# Fitting a minibinder to an N-acetyltransferase domain

How do you cover a greasy patch of protein when charged groups sit right beside it? The site here, on an N-acetyltransferase domain-containing protein from Pseudomonadota, offers methionine, isoleucine, leucine and proline side chains alongside arginines, an aspartate and exposed backbone. A binder has to shield the nonpolar surface from water without leaving those polar groups short of partners.

The target sequence, which may be one domain of the full protein: MSDIERHVSDTKGRYVLTRDGVEAELTYSIMSPQRIIADHTGVPDALRGSGAGRELVERLVADARAEGVTIIALCPFVRAQASRHPEWADVFS

The starting minibinder, 63 residues long: SEFFFDFKDEAFSFEEVKKFVIYYLEEYGFELDEDILEFLDNEELLYNFFYTNREYFADYLAQ

The two are predicted to dock like this:
Amino acid sequence: MSDIERHVSDTKGRYVLTRDGVEAELTYSIMSPQRIIADHTGVPDALRGSGAGRELVERLVADARAEGVTIIALCPFVRAQASRHPEWADVFS
Amino acid sequence: SEFFFDFKDEAFSFEEVKKFVIYYLEEYGFELDEDILEFLDNEELLYNFFYTNREYFADYLAQ
Repeated sequence: MSDIERHVSDTKGRYVLTRDGVEAELTYSIMSPQRIIADHTGVPDALRGSGAGRELVERLVADARAEGVTIIALCPFVRAQASRHPEWADVFS
Repeated sequence: SEFFFDFKDEAFSFEEVKKFVIYYLEEYGFELDEDILEFLDNEELLYNFFYTNREYFADYLAQ
């Protein structure tokens, strides 16, 4: 089971991964029902190298596919992850 | 409107930060479509984007 929580309002969304009492996050802005902008990924030093940031992006991609949403990867971390995963090209624009 | 961003002991206006972010995005190959431009016109969204990614912008600004 994933330890990632998703919190969504009308204009924004936030994924929070908690591991060993430490939180990492990924945030996005909702531009339309079909389009979001991934604007920030924050991984504390305690979680560096653990894969926490990749797991957050994986969850975002899975949800975007399920919901028919396209992601604009403005966040540098998300953009780097997208470049390493050509199999995700269908959800990124 | 008097909304300012603080970065490296300097205050930047909304318009200054917007110009910088547009320049950054175009340098990295983004096409600034209607959704991106709407995002950049929102002070709260622009501020949050600029501030939370400040580490990356610091490297770029230092050139």

All structures here are computed models, and all binding outcomes are predictions drawn from them, not measurements.

At the start, binder helix 2 lays F39 against target M31, I37 and L74, while binder D33 and D35 pair with target R35. Binder F30, in the loop after helix 1, rests on target A73, L74 and R79, and helix 3 runs past target D39 and H40. Each mutant is made from, and compared with, the parent sequence, meaning the best design so far.

## D41E

D41E comes out ahead in the prediction and becomes the parent sequence. The change lengthens an acidic side chain on helix 2 by one carbon, but neither version holds a steady contact with the target. Elsewhere, binder L45 gains packing on target I37, so any benefit is probably indirect.

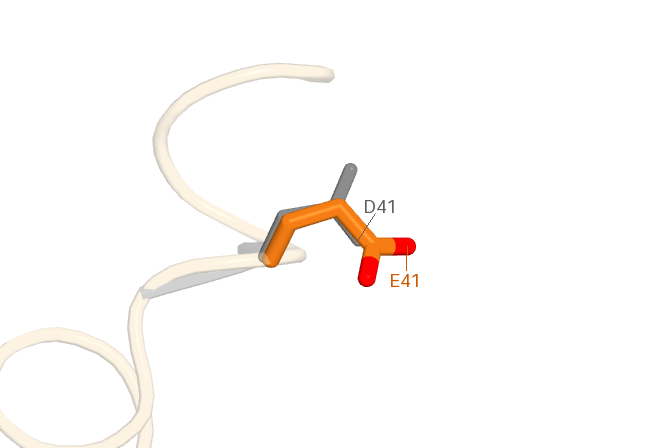
D41E with the old binder laid onto the new pose, the old side chain gray and the new one orange; target residues, blue in these close-ups, are too distant to appear here. The close-ups each come from a single predicted structure, whose polar contacts are dashed; the discussion ignores those that don't recur across predictions.

## D35Q/F39K

With D35Q/F39K, predicted affinity falls sharply. In the parent sequence, D35 forms a salt bridge with target R35, hydrogen-bonds to target S93 and touches target I72, while F39 covers target I37 and L74. The mutant cannot be placed on the target with confidence.

Removing a charge partner and putting lysine against hydrocarbon could both be costly, but this pair cannot separate the two effects. Neither change is kept.

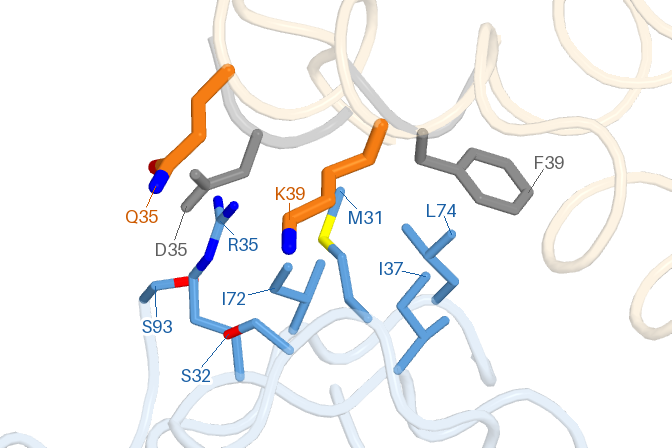
D35Q/F39K laid onto the parent's pose, with target M31, R35, I37, I72, L74 and S93 among the residues drawn.

## G29Y/L45Y

G29Y/L45Y is predicted to impair binding severely. Binder G29, in the loop, originally hydrogen-bonds through its backbone to target R79. Y29 instead bonds to the backbone of target I71 and A73 and leans on target I72 and S93. On helix 3, L45 sits against target M31 and I37, whereas Y45 contacts target L74 and hydrogen-bonds to target D39.

These new contacts come with a shifted pose, in which binder Y24 loses its bond to the target L74 backbone and binder Y28 leaves target P76. The added bulk may be incompatible with the original fit, though either change could be responsible. The parent sequence stays.

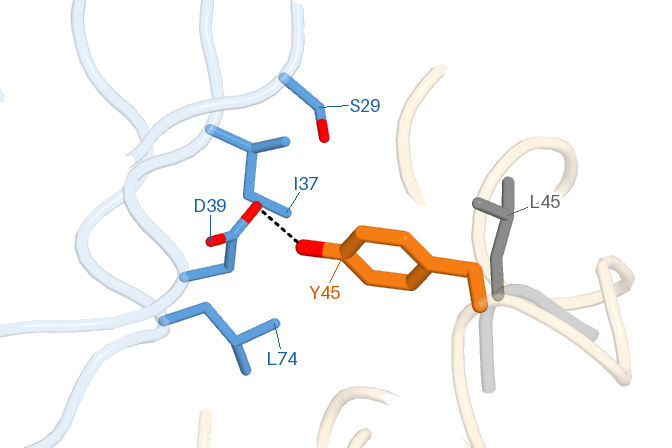
L45Y near target S29, I37, D39 and L74, with the old binder laid onto the new pose.

## E44R

Predicted affinity rises with E44R, and the change is carried forward. Glutamate at this helix 3 position only grazes target T11, while arginine hydrogen-bonds to the backbone of target I30. A backbone carbonyl needs a donor, which arginine supplies at the end of a long side chain and glutamate lacks. That plausibly explains the gain, although binder F3 also picks up contacts with target H7 and R14.

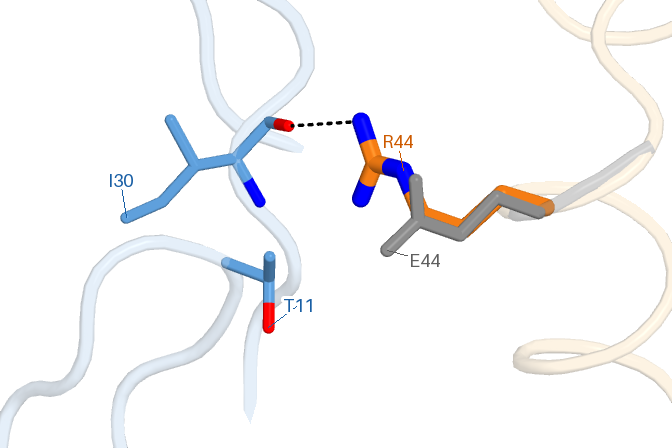
E44R beside target T11 and I30.

## S1T

S1T comes out behind in the prediction and is dropped. The binder's N-terminal serine just brushes target H7, and threonine finds no lasting contact. Binder F3 loses its packing on target H7 and R14, and binder Y24 its bond to the target L74 backbone. The contacts do not make clear why an extra methyl group at the terminus should matter.

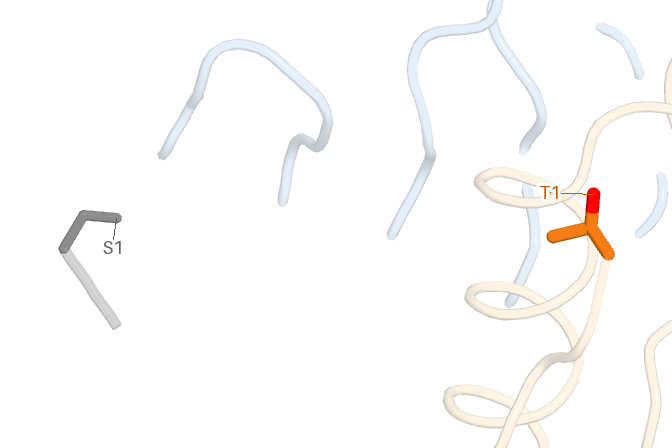
S1T with the old binder laid onto the new pose and no target residue near enough to draw.

## F3L

F3L leaves predicted affinity about the same, so the parent sequence keeps F3. That ring lies against target H7, K12 and R14, with a hydrogen bond from its backbone to K12. Leucine maintains none of this. Since the loss costs so little, the contacts of this N-terminal loop residue seem to be peripheral.

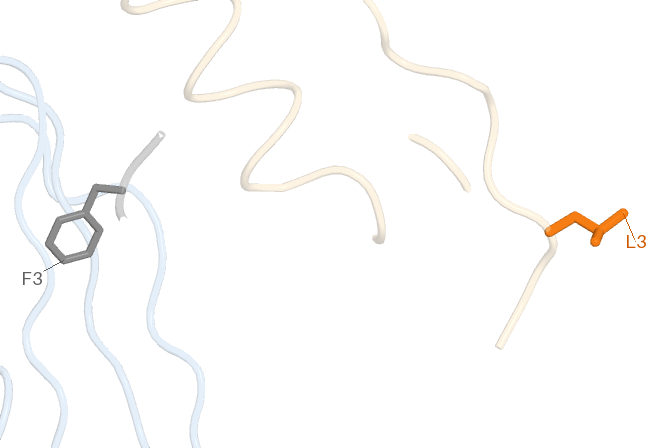
F3L with the old binder laid onto the new pose and no target residue in range.

## Y28F

The prediction is essentially level for Y28F, which is not adopted. Either ring on helix 1 rests against target P76, and either residue hydrogen-bonds to target R79 through its backbone. The tyrosine hydroxyl therefore looks dispensable. Binder F3 loses its contacts with target H7 and R14, again at no evident cost.

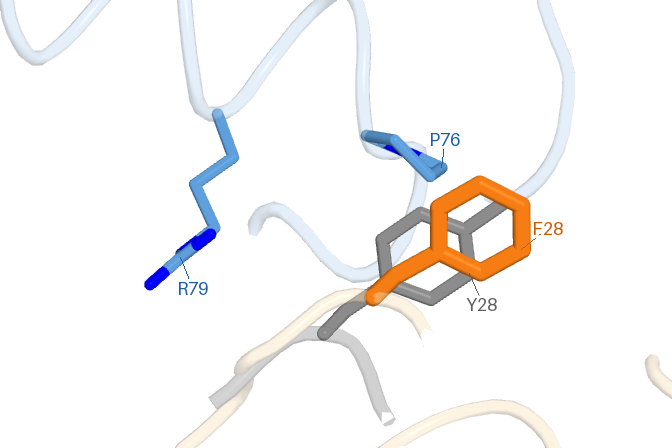
Y28F next to target P76 and R79.

## Y24H/R44E

Y24H/R44E lands far behind in the prediction and is discarded. In the parent sequence, Y24 on helix 1 covers target P76 and hydrogen-bonds to the target L74 backbone, while R44 bonds to the target I30 backbone. No reliable pose emerges for the mutant.

R44E undoes an earlier gain, and histidine offers the proline a smaller, more polar ring. Earlier designs do dock with E44, which suggests that Y24H contributes to the damage, but it is not tested alone.

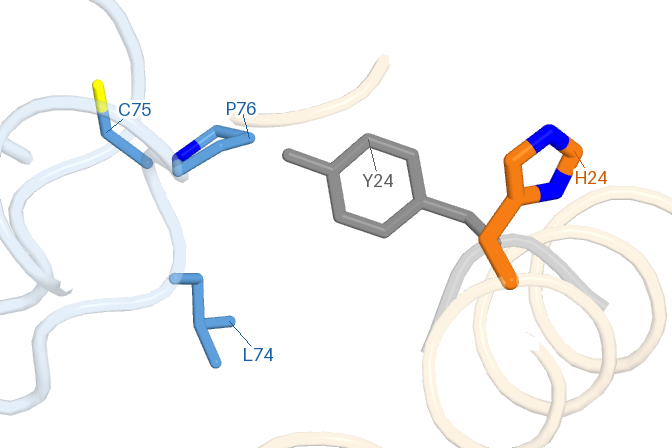
Y24H laid onto the parent's pose beside target L74, C75 and P76.

## E38W

Predicted affinity is much lower with E38W. On helix 2, E38 does two jobs, lying against target M31 and forming a salt bridge with target R35. Tryptophan keeps only the M31 contact. Other interactions go too: binder D35 with target S93, binder I36 with target L74, and binder R44 with the target I30 backbone.

A large neutral ring seems a poor exchange for the charge pair, and it may also unsettle its neighbors. E38 stays.

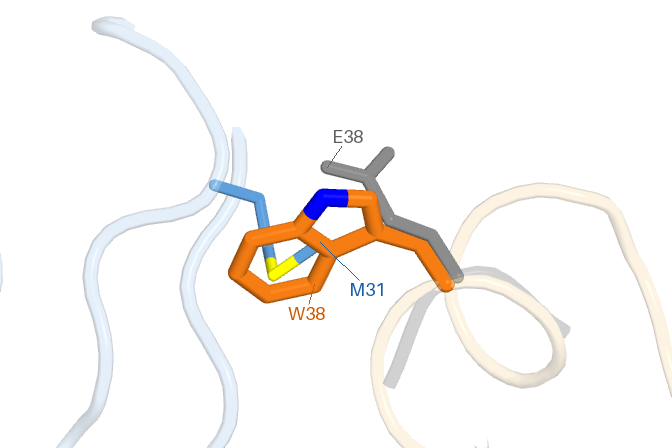
E38W against target M31, with the old binder laid onto the new pose.

## D35P

D35P is predicted to diminish binding and is not kept. Proline still touches target R35 and I72, but it cannot reproduce the aspartate's salt bridge to R35 or its hydrogen bond to target S93. This spot near the start of helix 2 appears to reward a carboxylate more than simple contact.

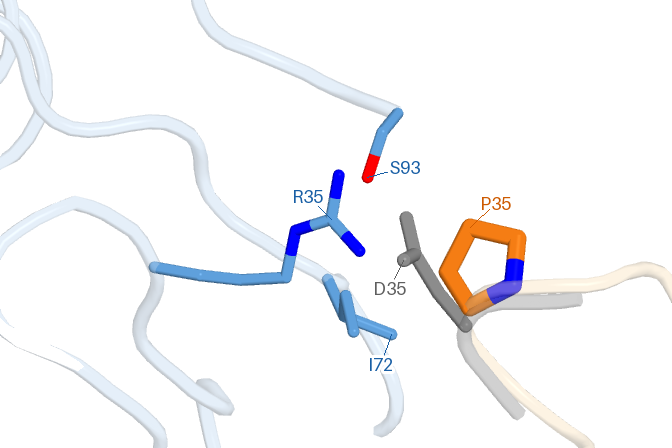
D35P among target R35, I72 and S93.

## F39Q

Predicted affinity falls steeply with F39Q. The parent's phenylalanine covers target I37 and L74, and with glutamine in its place the model finds no convincing docked arrangement. An amide is probably too polar for that hydrocarbon surface. This single change shows that replacing F39 can undermine the modeled interface even with D35 intact, and F39 is retained.

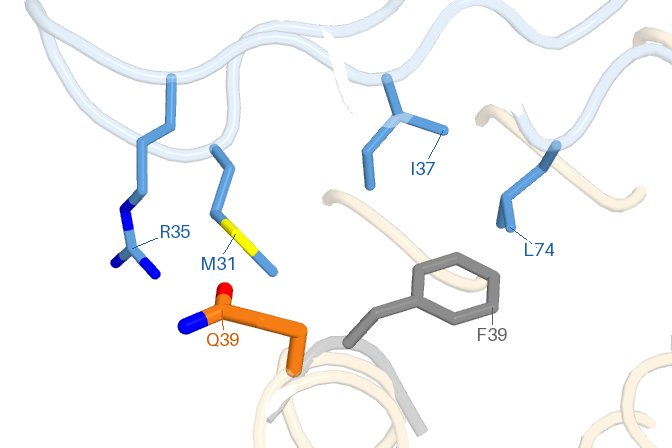
F39Q laid onto the parent's pose, with target M31, R35, I37 and L74.

## E38D/F39W

E38D/F39W comes out far behind in the prediction, leaving the parent sequence as it is. The shorter D38 loses the glutamate's contacts with target M31 and R35. W39 lies on target M31 and I37, giving up the phenylalanine's contact with target L74. The binder shifts, and its D33 now pairs with target R35.

Both changes preserve chemical class, so reach and shape likely matter on helix 2. Their separate shares of the loss are unknown.

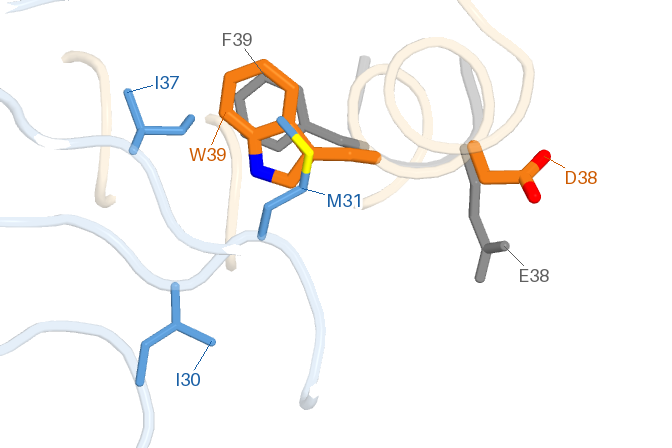
E38D/F39W near target I30, M31 and I37, with the old binder laid onto the new pose.

## F30H

With F30H, predicted affinity is lower, and the change is set aside. Histidine in this loop keeps the phenylalanine's contacts with target L74 and R79 but not with target A73. Binder Y24 also loses its bond to the target L74 backbone, while binder L25 gains packing on that leucine. A reasonable inference is that the more polar ring is less suited to these largely nonpolar surroundings.

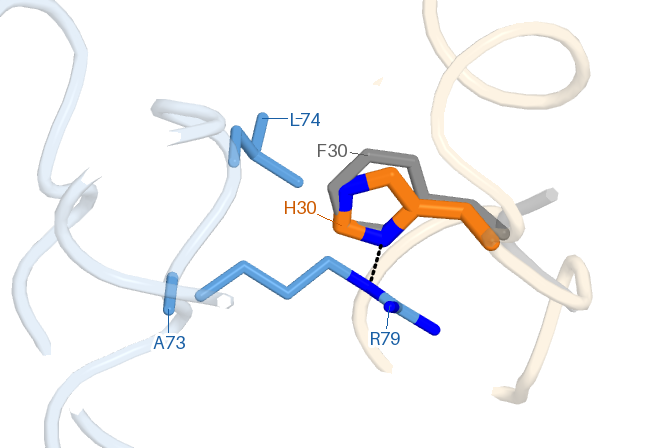
F30H beside target A73, L74 and R79.

## Y24F/T52A

Y24F/T52A is predicted to improve binding, and both changes enter the parent sequence. F24 stays on target P76 while giving up the tyrosine's hydrogen bond to the target L74 backbone. On helix 3, T52 rests against target H40, whereas the smaller A52 only skims target T27, D39 and H40.

Around them, binder N48 gains a hydrogen bond to target S29, and binder R44 gains one to the target T11 backbone. Binder F30 trades target A73 for P76, and binder F3 lets go of target H7 and R14. Trimming the side chains may let the binder settle more favorably, but neither change can be credited alone.

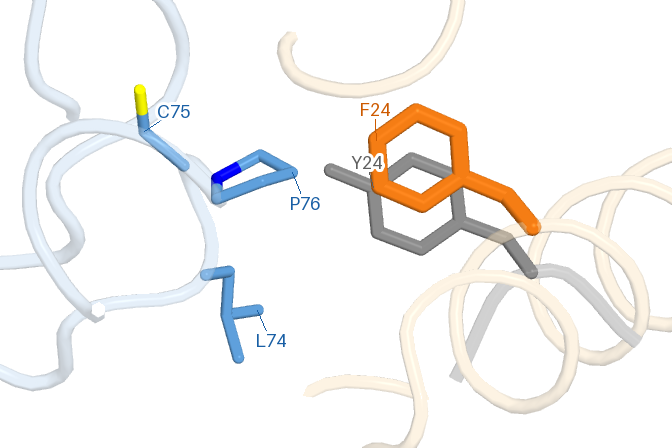
Y24F with target L74, C75 and P76.

## F30I

F30I makes little difference to predicted affinity and is not carried forward. Phenylalanine touches target L74, P76 and R79, while isoleucine keeps only R79. The backbone bonds from binder Y28 and G29 to that arginine disappear as well. These losses do not account for a level result, though the contrast with histidine, tried in an earlier parent, suggests that nonpolar character matters more here than a ring.

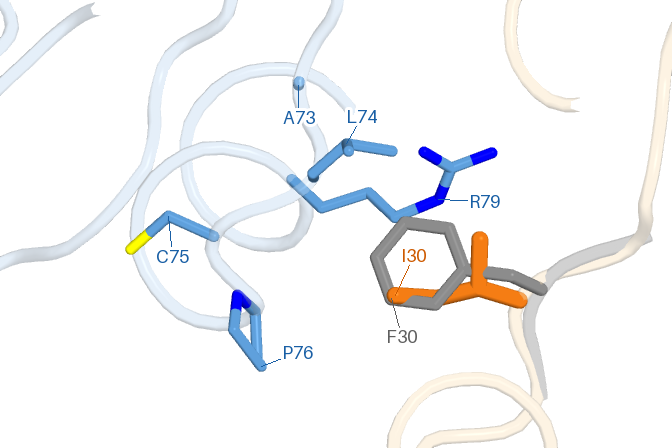
F30I among target A73, L74, C75, P76 and R79.

## V17A

V17A is predicted to impair binding, so valine stays. Neither residue at this helix 1 position is in steady contact with the target, and the interface offers no explanation. The smaller alanine might loosen the binder's own packing.

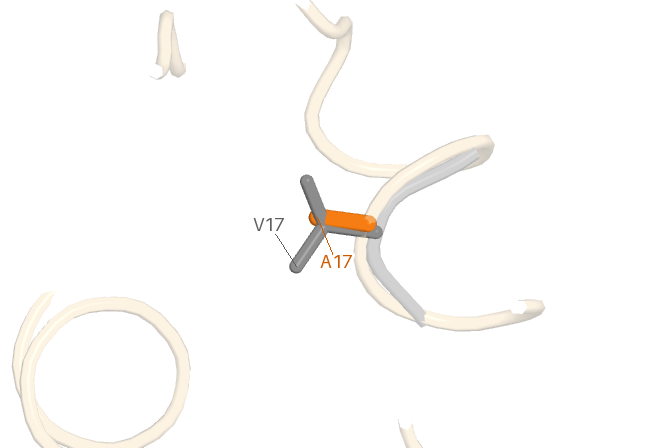
V17A, with no target residue close enough to show.

## A58E

Predicted affinity holds roughly steady with A58E, and the parent sequence is unchanged. Neither alanine nor glutamate at this helix 3 position engages the target consistently, so the new charge probably faces solvent.

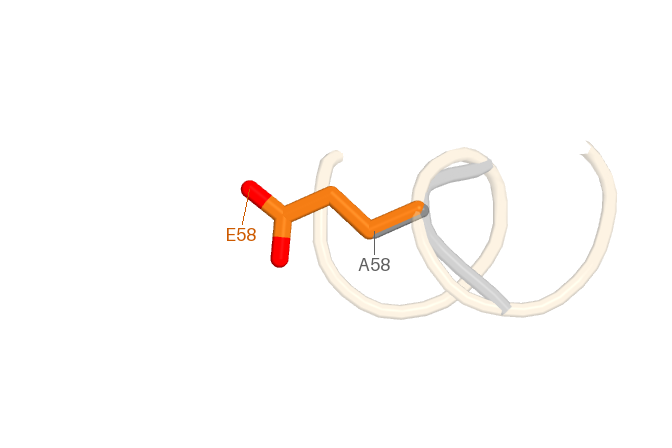
A58E, with no target residue within drawing distance.

## The design with Y24F/D41E/E44R/T52A

The best design overall carries Y24F/D41E/E44R/T52A. Its predicted affinity is far higher than that of the starting design, and its interface is modeled with confidence.

Its sequence: SEFFFDFKDEAFSFEEVKKFVIYFLEEYGFELDEDILEFLENERLLYNFFYANREYFADYLAQ

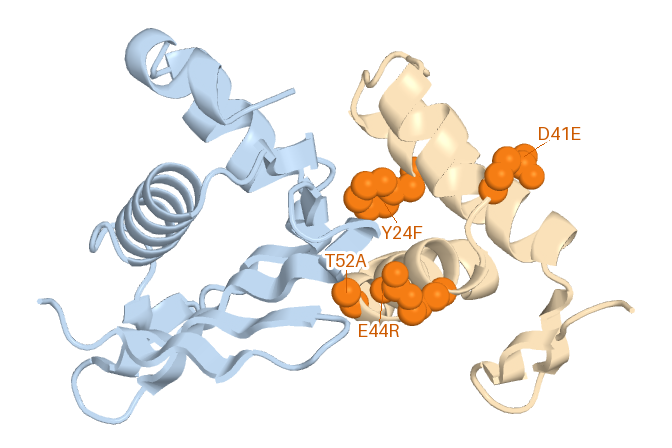
The whole final complex, with the target pale blue, the binder pale orange and the side chains changed by Y24F/D41E/E44R/T52A as orange spheres.

## What this target wants from a binder

The predictions favor a closely fitted nonpolar center. Binder F39 covers target I37 and L74, supported by binder I36, L45 and F49. Around target P76, they favor aromatic rings at binder positions 24 and 28, where hydroxyls appear unnecessary, and a nonpolar residue at position 30.

Beside that center, they favor polar side chains that can reach their partners. Binder D35 and E38 both pair with target R35, and arginine at binder position 44 donates hydrogen bonds to the target backbone at T11 and I30. Binder N48 and N53 add bonds to target S29, D39 and H40. Alanine at binder position 52 is favored in combination with F24, while binder E41 and V17 are preferred despite making no steady contact.

The changes to avoid, by these predictions, are polar replacements at binder positions 30 and 39 and removal of the acids at 35 and 38. Extra bulk at the interface also calls for caution: every mutant that introduces tyrosine or tryptophan there, alone or with another change, comes out far behind in the prediction.